The target is a CENP-C homolog.

Target sequence: MDSITHQISEYARRVEHTEEPLVGQDVPLTEYQLVIRGGPTSQPETESKSNGNVEPAAHDQDLDAWETNEGTVRASVVVWQPSYQLQLWPPIEAIEVDIADEQIAISASAIETWEIPGATFSYAKTLHTPYMGAGVVDIPPGGEKRTKNARMMQMVFFVHYGKVLVTVHQTRFRISTGGIWTVPRGNYYGIVNDGEGPARIFFSQACETMPETL

Starting minibinder sequence: GSLEIIATPFKRGGKFGLHLNVEVEFDEDDTPEERKELIEEVFDIIEKIDEALQKNQDEDEERIEKLTDAFEDIAFQPLSAEQIIEKLEEIKE

All structures and binding outcomes described here are computed predictions, not measurements.

According to the structural model, changing binder glutamate 23 to tyrosine leaves binding essentially unaffected. On strand 2, the glutamate only grazes target Val35 and Arg37, whereas the tyrosine lies against Val35 and His128 and hydrogen-bonds to the latter. Packing lost elsewhere may offset this gain, and the starting design remains the parent sequence.

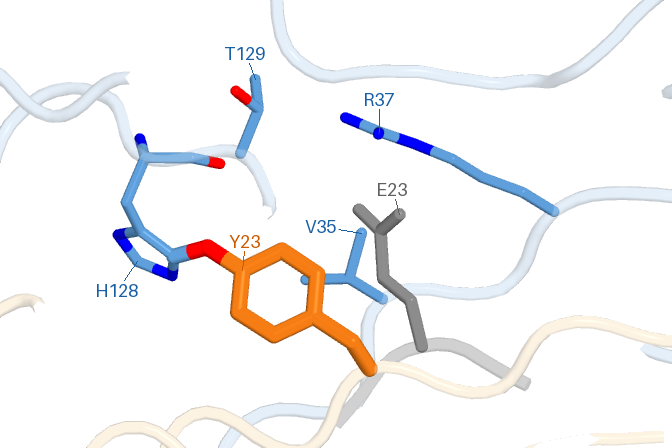
Binder glutamate 23 (gray) to tyrosine (orange), with target Val35, Arg37 and His128 in blue. Each close-up shows one of several predicted models, with close polar atoms joined by dashes; only those that persist from model to model count as bonds in the text.

For proline 9 to valine, valine 22 to lysine and aspartate 50 to serine, predicted binding is greatly weakened relative to the parent sequence. The original residues meet target Tyr123, Leu34 and the Leu29–Thr30 backbone, respectively. The candidate cannot be placed reliably; a charge beside nonpolar Leu34 or loss of the aspartate's hydrogen bonds could contribute.

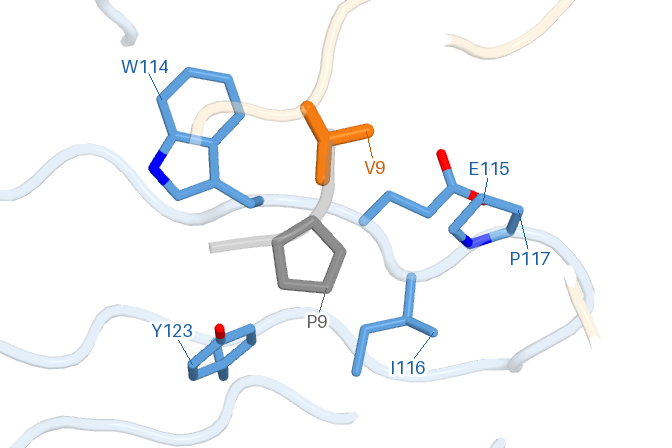
Proline 9 to valine, overlaid on the parent pose near target Trp114, Ile116 and Tyr123.

Following threonine 8 to valine and proline 9 to phenylalanine, the complex is predicted to show impaired binding. In the parent, these strand 1 residues rest on target Trp114 and Tyr123, but the candidate's pose is uncertain. Proline's rigidity may matter, although neither change is tested alone.

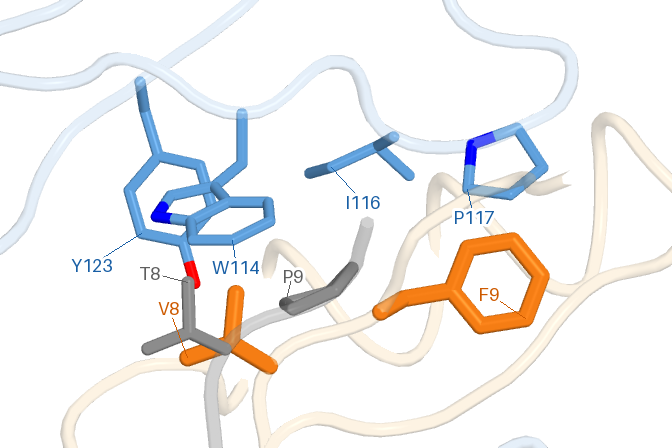
Threonine 8 to valine and proline 9 to phenylalanine, overlaid on the parent pose near target Trp114 and Tyr123.

In the model, leucine 53 to phenylalanine decreases binding. The leucine, on helix 1, contacts target Leu29, and no dependable arrangement emerges with phenylalanine. Both are hydrophobic, so the ring's size or shape is the likelier problem.

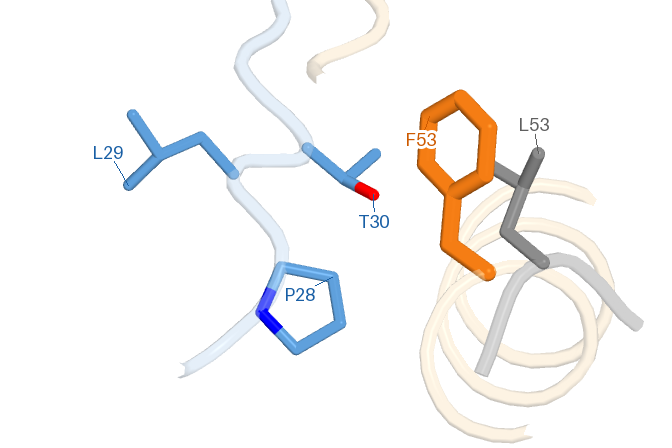
Leucine 53 to phenylalanine, with target Pro28, Leu29 and Thr30.

With glutamate 40 to arginine, predicted binding is about level with the parent sequence, which is retained. This helix 1 position gains packing against target Tyr11 where it had no stable partner. Meanwhile, binder Asp69 loses its salt bridge to target Lys148, possibly cancelling any benefit.

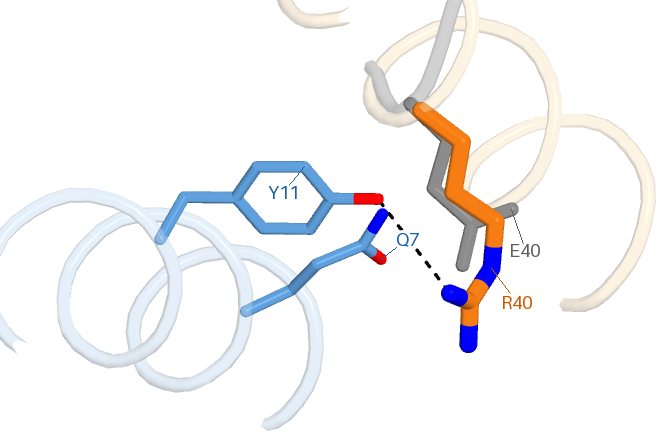
Glutamate 40 to arginine, with target Gln7 and Tyr11.

After aspartate 73 is changed to isoleucine, the complex shows little difference in modelled binding, and the change is not kept. The helix 2 aspartate pairs with target Lys148, while isoleucine finds no lasting contact, suggesting that this salt bridge is dispensable.

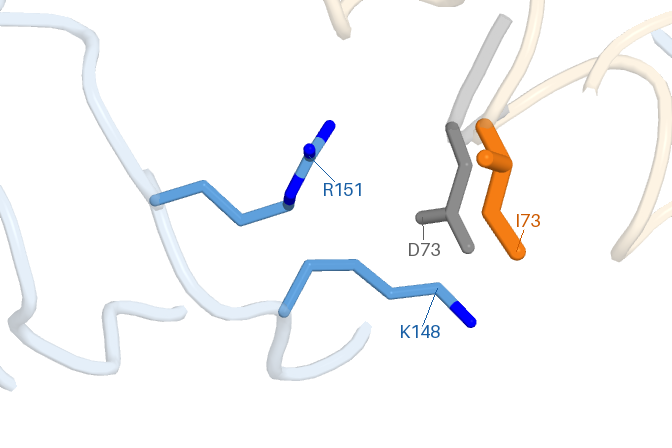
Aspartate 73 to isoleucine, with target Lys148 and Arg151.

The model indicates that leucine 20 to glutamate sharply decreases binding. The leucine covers target Thr30 and Tyr32 while its backbone pairs with Glu31 and Gln33. The candidate has no trustworthy pose, plausibly because a carboxylate is costly to bury where the strands join.

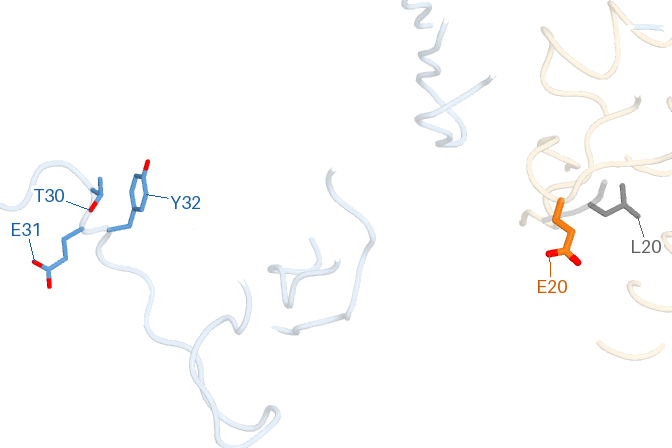
Leucine 20 to glutamate, with target Thr30, Glu31 and Tyr32.

For lysine 15 to leucine with arginine 35 to glutamine, predicted binding is improved, and this candidate becomes the parent sequence. On strand 2, Leu15 keeps the contact with target Leu29; on helix 1, Gln35 retains target Ile4 but releases Pro40. Removing charges beside nonpolar residues may help, as may a new salt bridge from binder Asp73 to target Arg151, but neither change can be credited alone.

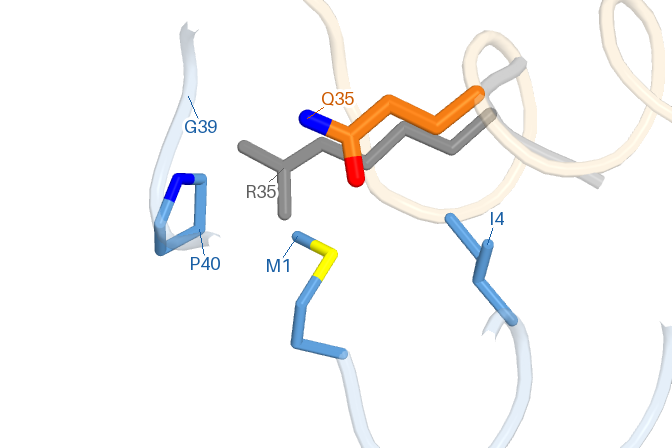
Arginine 35 to glutamine, with target Ile4, Gly39 and Pro40.

Following histidine 19 to tyrosine, glutamine 54 to methionine and glutamine 77 to arginine, predicted binding is severely impaired. The original residues contact target Glu31, the Val27 backbone and Arg151, respectively, and the new geometry is unresolved. Methionine cannot replace glutamine's side-chain hydrogen bond, and arginine could repel target Arg151, but the cause is not isolated.

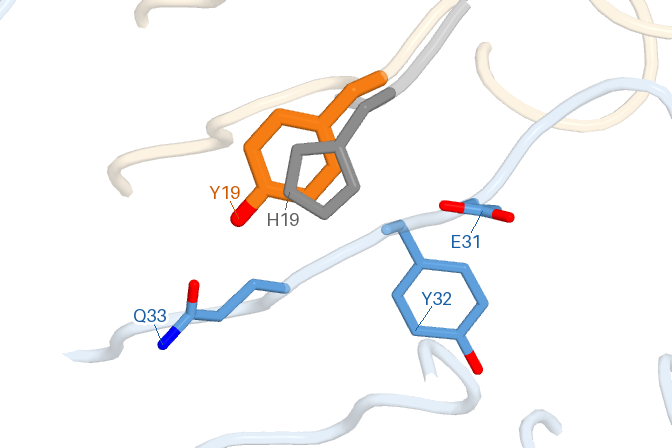
Histidine 19 to tyrosine, overlaid on the parent pose near target Glu31, Tyr32 and Gln33.

According to the model, combining threonine 8 to histidine, asparagine 21 to aspartate and glutamine 77 to phenylalanine increases binding, and all three enter the parent sequence. Where threonine rested on target Tyr123, histidine hydrogen-bonds to it and touches Trp114. Binder loop residue 77 extends its packing from target Arg151 to Met153 as well, while position 21 still only brushes target Gln33. The two new rings are plausible, though unproven, contributors.

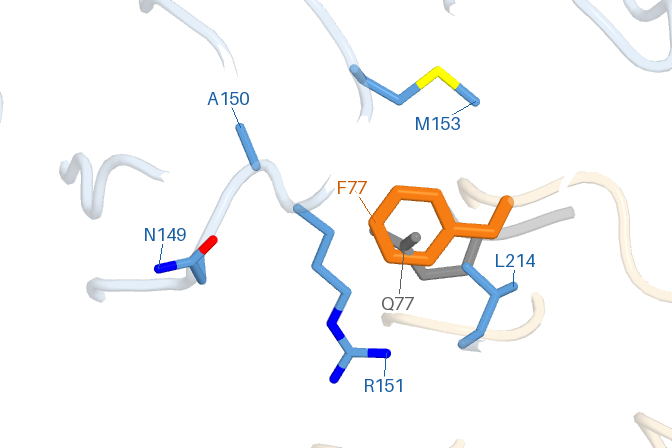
Glutamine 77 to phenylalanine, with target Ala150, Arg151 and Met153.

With leucine 20 to isoleucine and glutamine 54 to leucine, predicted binding falls far below that of the parent sequence. Binder Ile20 preserves strand pairing and contact with target Tyr32. Binder Leu54 still meets target Leu29 but loses the hydrogen bond to the Val27 backbone. That loss or isoleucine's branching may matter, although the contacts do not fully explain so large a drop.

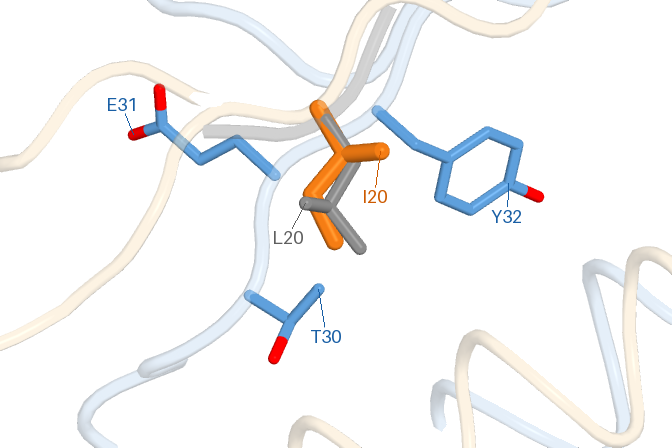
Leucine 20 to isoleucine, with target Thr30, Glu31 and Tyr32.

Following phenylalanine 16 to leucine, the complex shows roughly unchanged computed binding, and the parent sequence stands. Either side chain reaches target Pro117 from strand 2, so this contact appears not to require an aromatic ring.

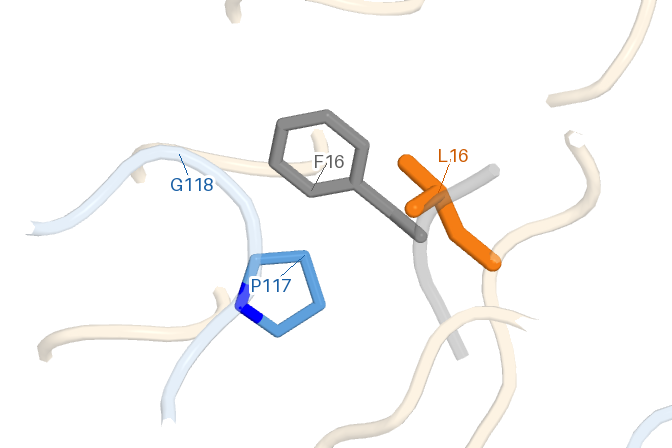
Phenylalanine 16 to leucine, with target Pro117 and Gly118.

In the model, isoleucine 6 to arginine with phenylalanine 76 to glutamate decreases binding. Position 6 keeps its contact with target His128. On helix 2, phenylalanine occupies a pocket formed by target Phe121, Tyr123, Val137, Lys145 and Phe203, whereas glutamate engages only Lys145. The resulting salt bridge probably cannot repay the lost nonpolar packing, though the arginine may also contribute.

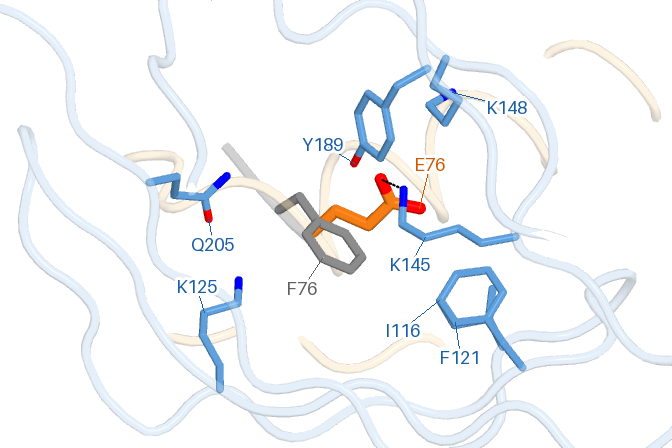
Phenylalanine 76 to glutamate, with target Phe121, Lys145 and Gln205.

For isoleucine 49 to tyrosine and lysine 87 to tryptophan, predicted binding is weakened relative to the parent sequence. On helix 3, tryptophan replaces a like-charge encounter with target Arg151 by packing against it. On helix 1, however, tyrosine largely gives up isoleucine's contact with target Thr30, and hydrogen bonding between binder Asp50 and that threonine shifts. This disturbance may outweigh the relieved repulsion.

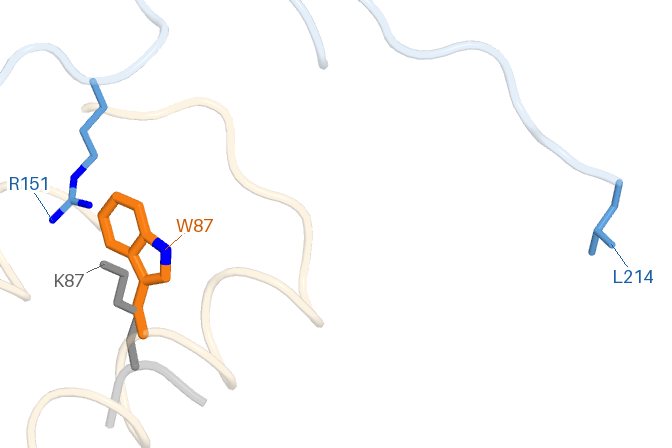
Lysine 87 to tryptophan, with target Arg151 and Leu214.

Following phenylalanine 43 to threonine, aspartate 50 to phenylalanine and phenylalanine 76 to tyrosine, the complex is predicted to bind far more weakly. In the parent, Phe43 lies against target Tyr11, Tyr32 and Leu34, Asp50 hydrogen-bonds to target Leu29 and Thr30, and binder Phe76 fills the pocket. With all three sites altered and no reliable pose, the effects cannot be separated.

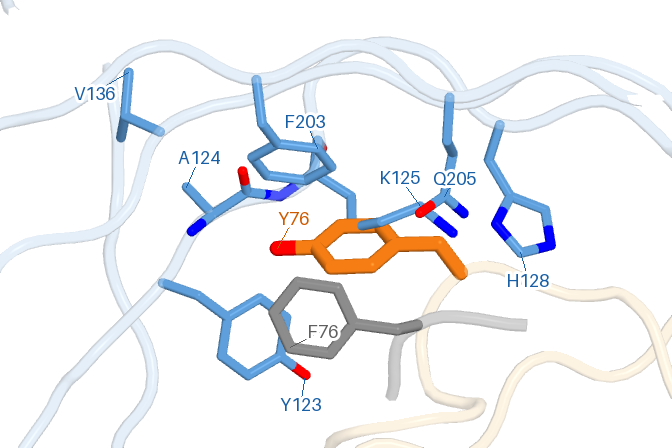
Phenylalanine 76 to tyrosine, overlaid on the parent pose near target Tyr123, Phe203 and Gln205.

According to the structural model, phenylalanine 76 to methionine increases binding, and the change joins the parent sequence. Methionine retains target Phe121, Tyr123, Lys145 and Phe203 and the backbone hydrogen bond to Gln205, but loses Val137 and the bond to Lys125. Its flexible chain may fit the pocket with less strain, since its own contacts do not account for the gain.

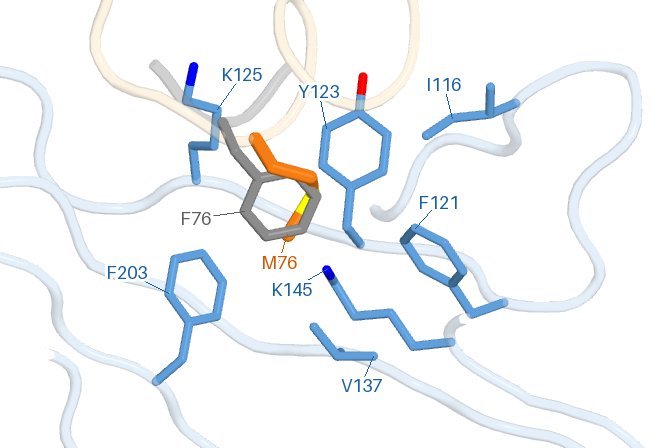
Phenylalanine 76 to methionine, with target Phe121, Tyr123, Val137 and Phe203.

With isoleucine 6 to valine, predicted binding is about unchanged, and the parent sequence is kept. The shorter strand 1 side chain still touches target His128 but no longer reaches Lys125, a contact that seems to add little.

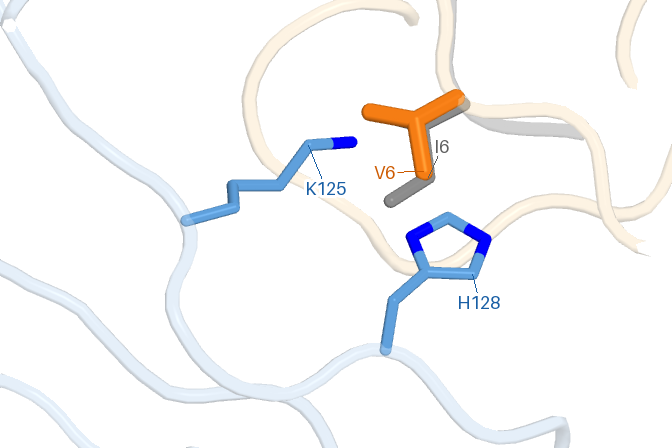
Isoleucine 6 to valine, with target Lys125 and His128.

The best design overall carries His8, Leu15, Asp21, Gln35, Met76 and Phe77. Its interface is confidently modelled, and its predicted binding is far better than that of the starting design.

Final sequence: GSLEIIAHPFKRGGLFGLHLDVEVEFDEDDTPEEQKELIEEVFDIIEKIDEALQKNQDEDEERIEKLTDAFEDIAMFPLSAEQIIEKLEEIKE

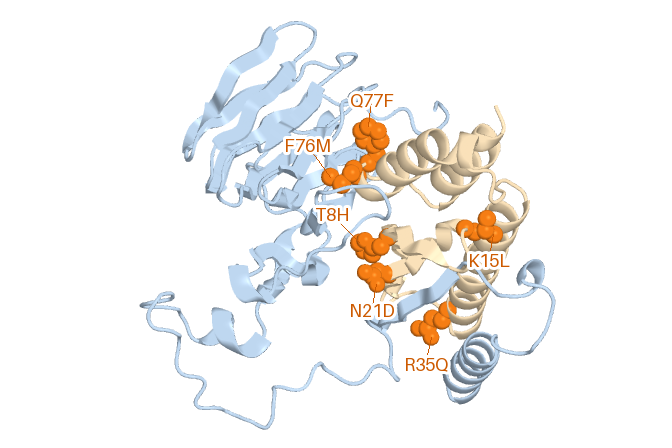
The final complex, with the target in pale blue, the binder in pale orange and side chains that differ from the start as orange spheres.

The predictions favor a binder whose strand residues 18, 20, 22 and 24 pair with the target backbone from Leu29 to Arg37, with leucine at 20 against target Tyr32. Alongside, helix 1 supplies hydrophobic Phe43, Ile49 and Leu53, plus polar Asp50 and Gln54 to hydrogen-bond with the target backbone. Binder position 76 calls for a nonpolar side chain in the pocket around target Phe121 and Phe203, with methionine preferred to phenylalanine. Uncharged residues at 15 and 35 are favored as a pair, and His8, Asp21 and Phe77 as a group, while positions 6, 16, 23, 40 and 73 each tolerate a single change without clear benefit. The predictions argue against glutamate at 20 and phenylalanine at 53. Less directly, because the changes come in combination, they also discourage charge at 22 or 76, replacing Pro9, and removing the hydrogen-bonding groups of Asp50 or Gln54.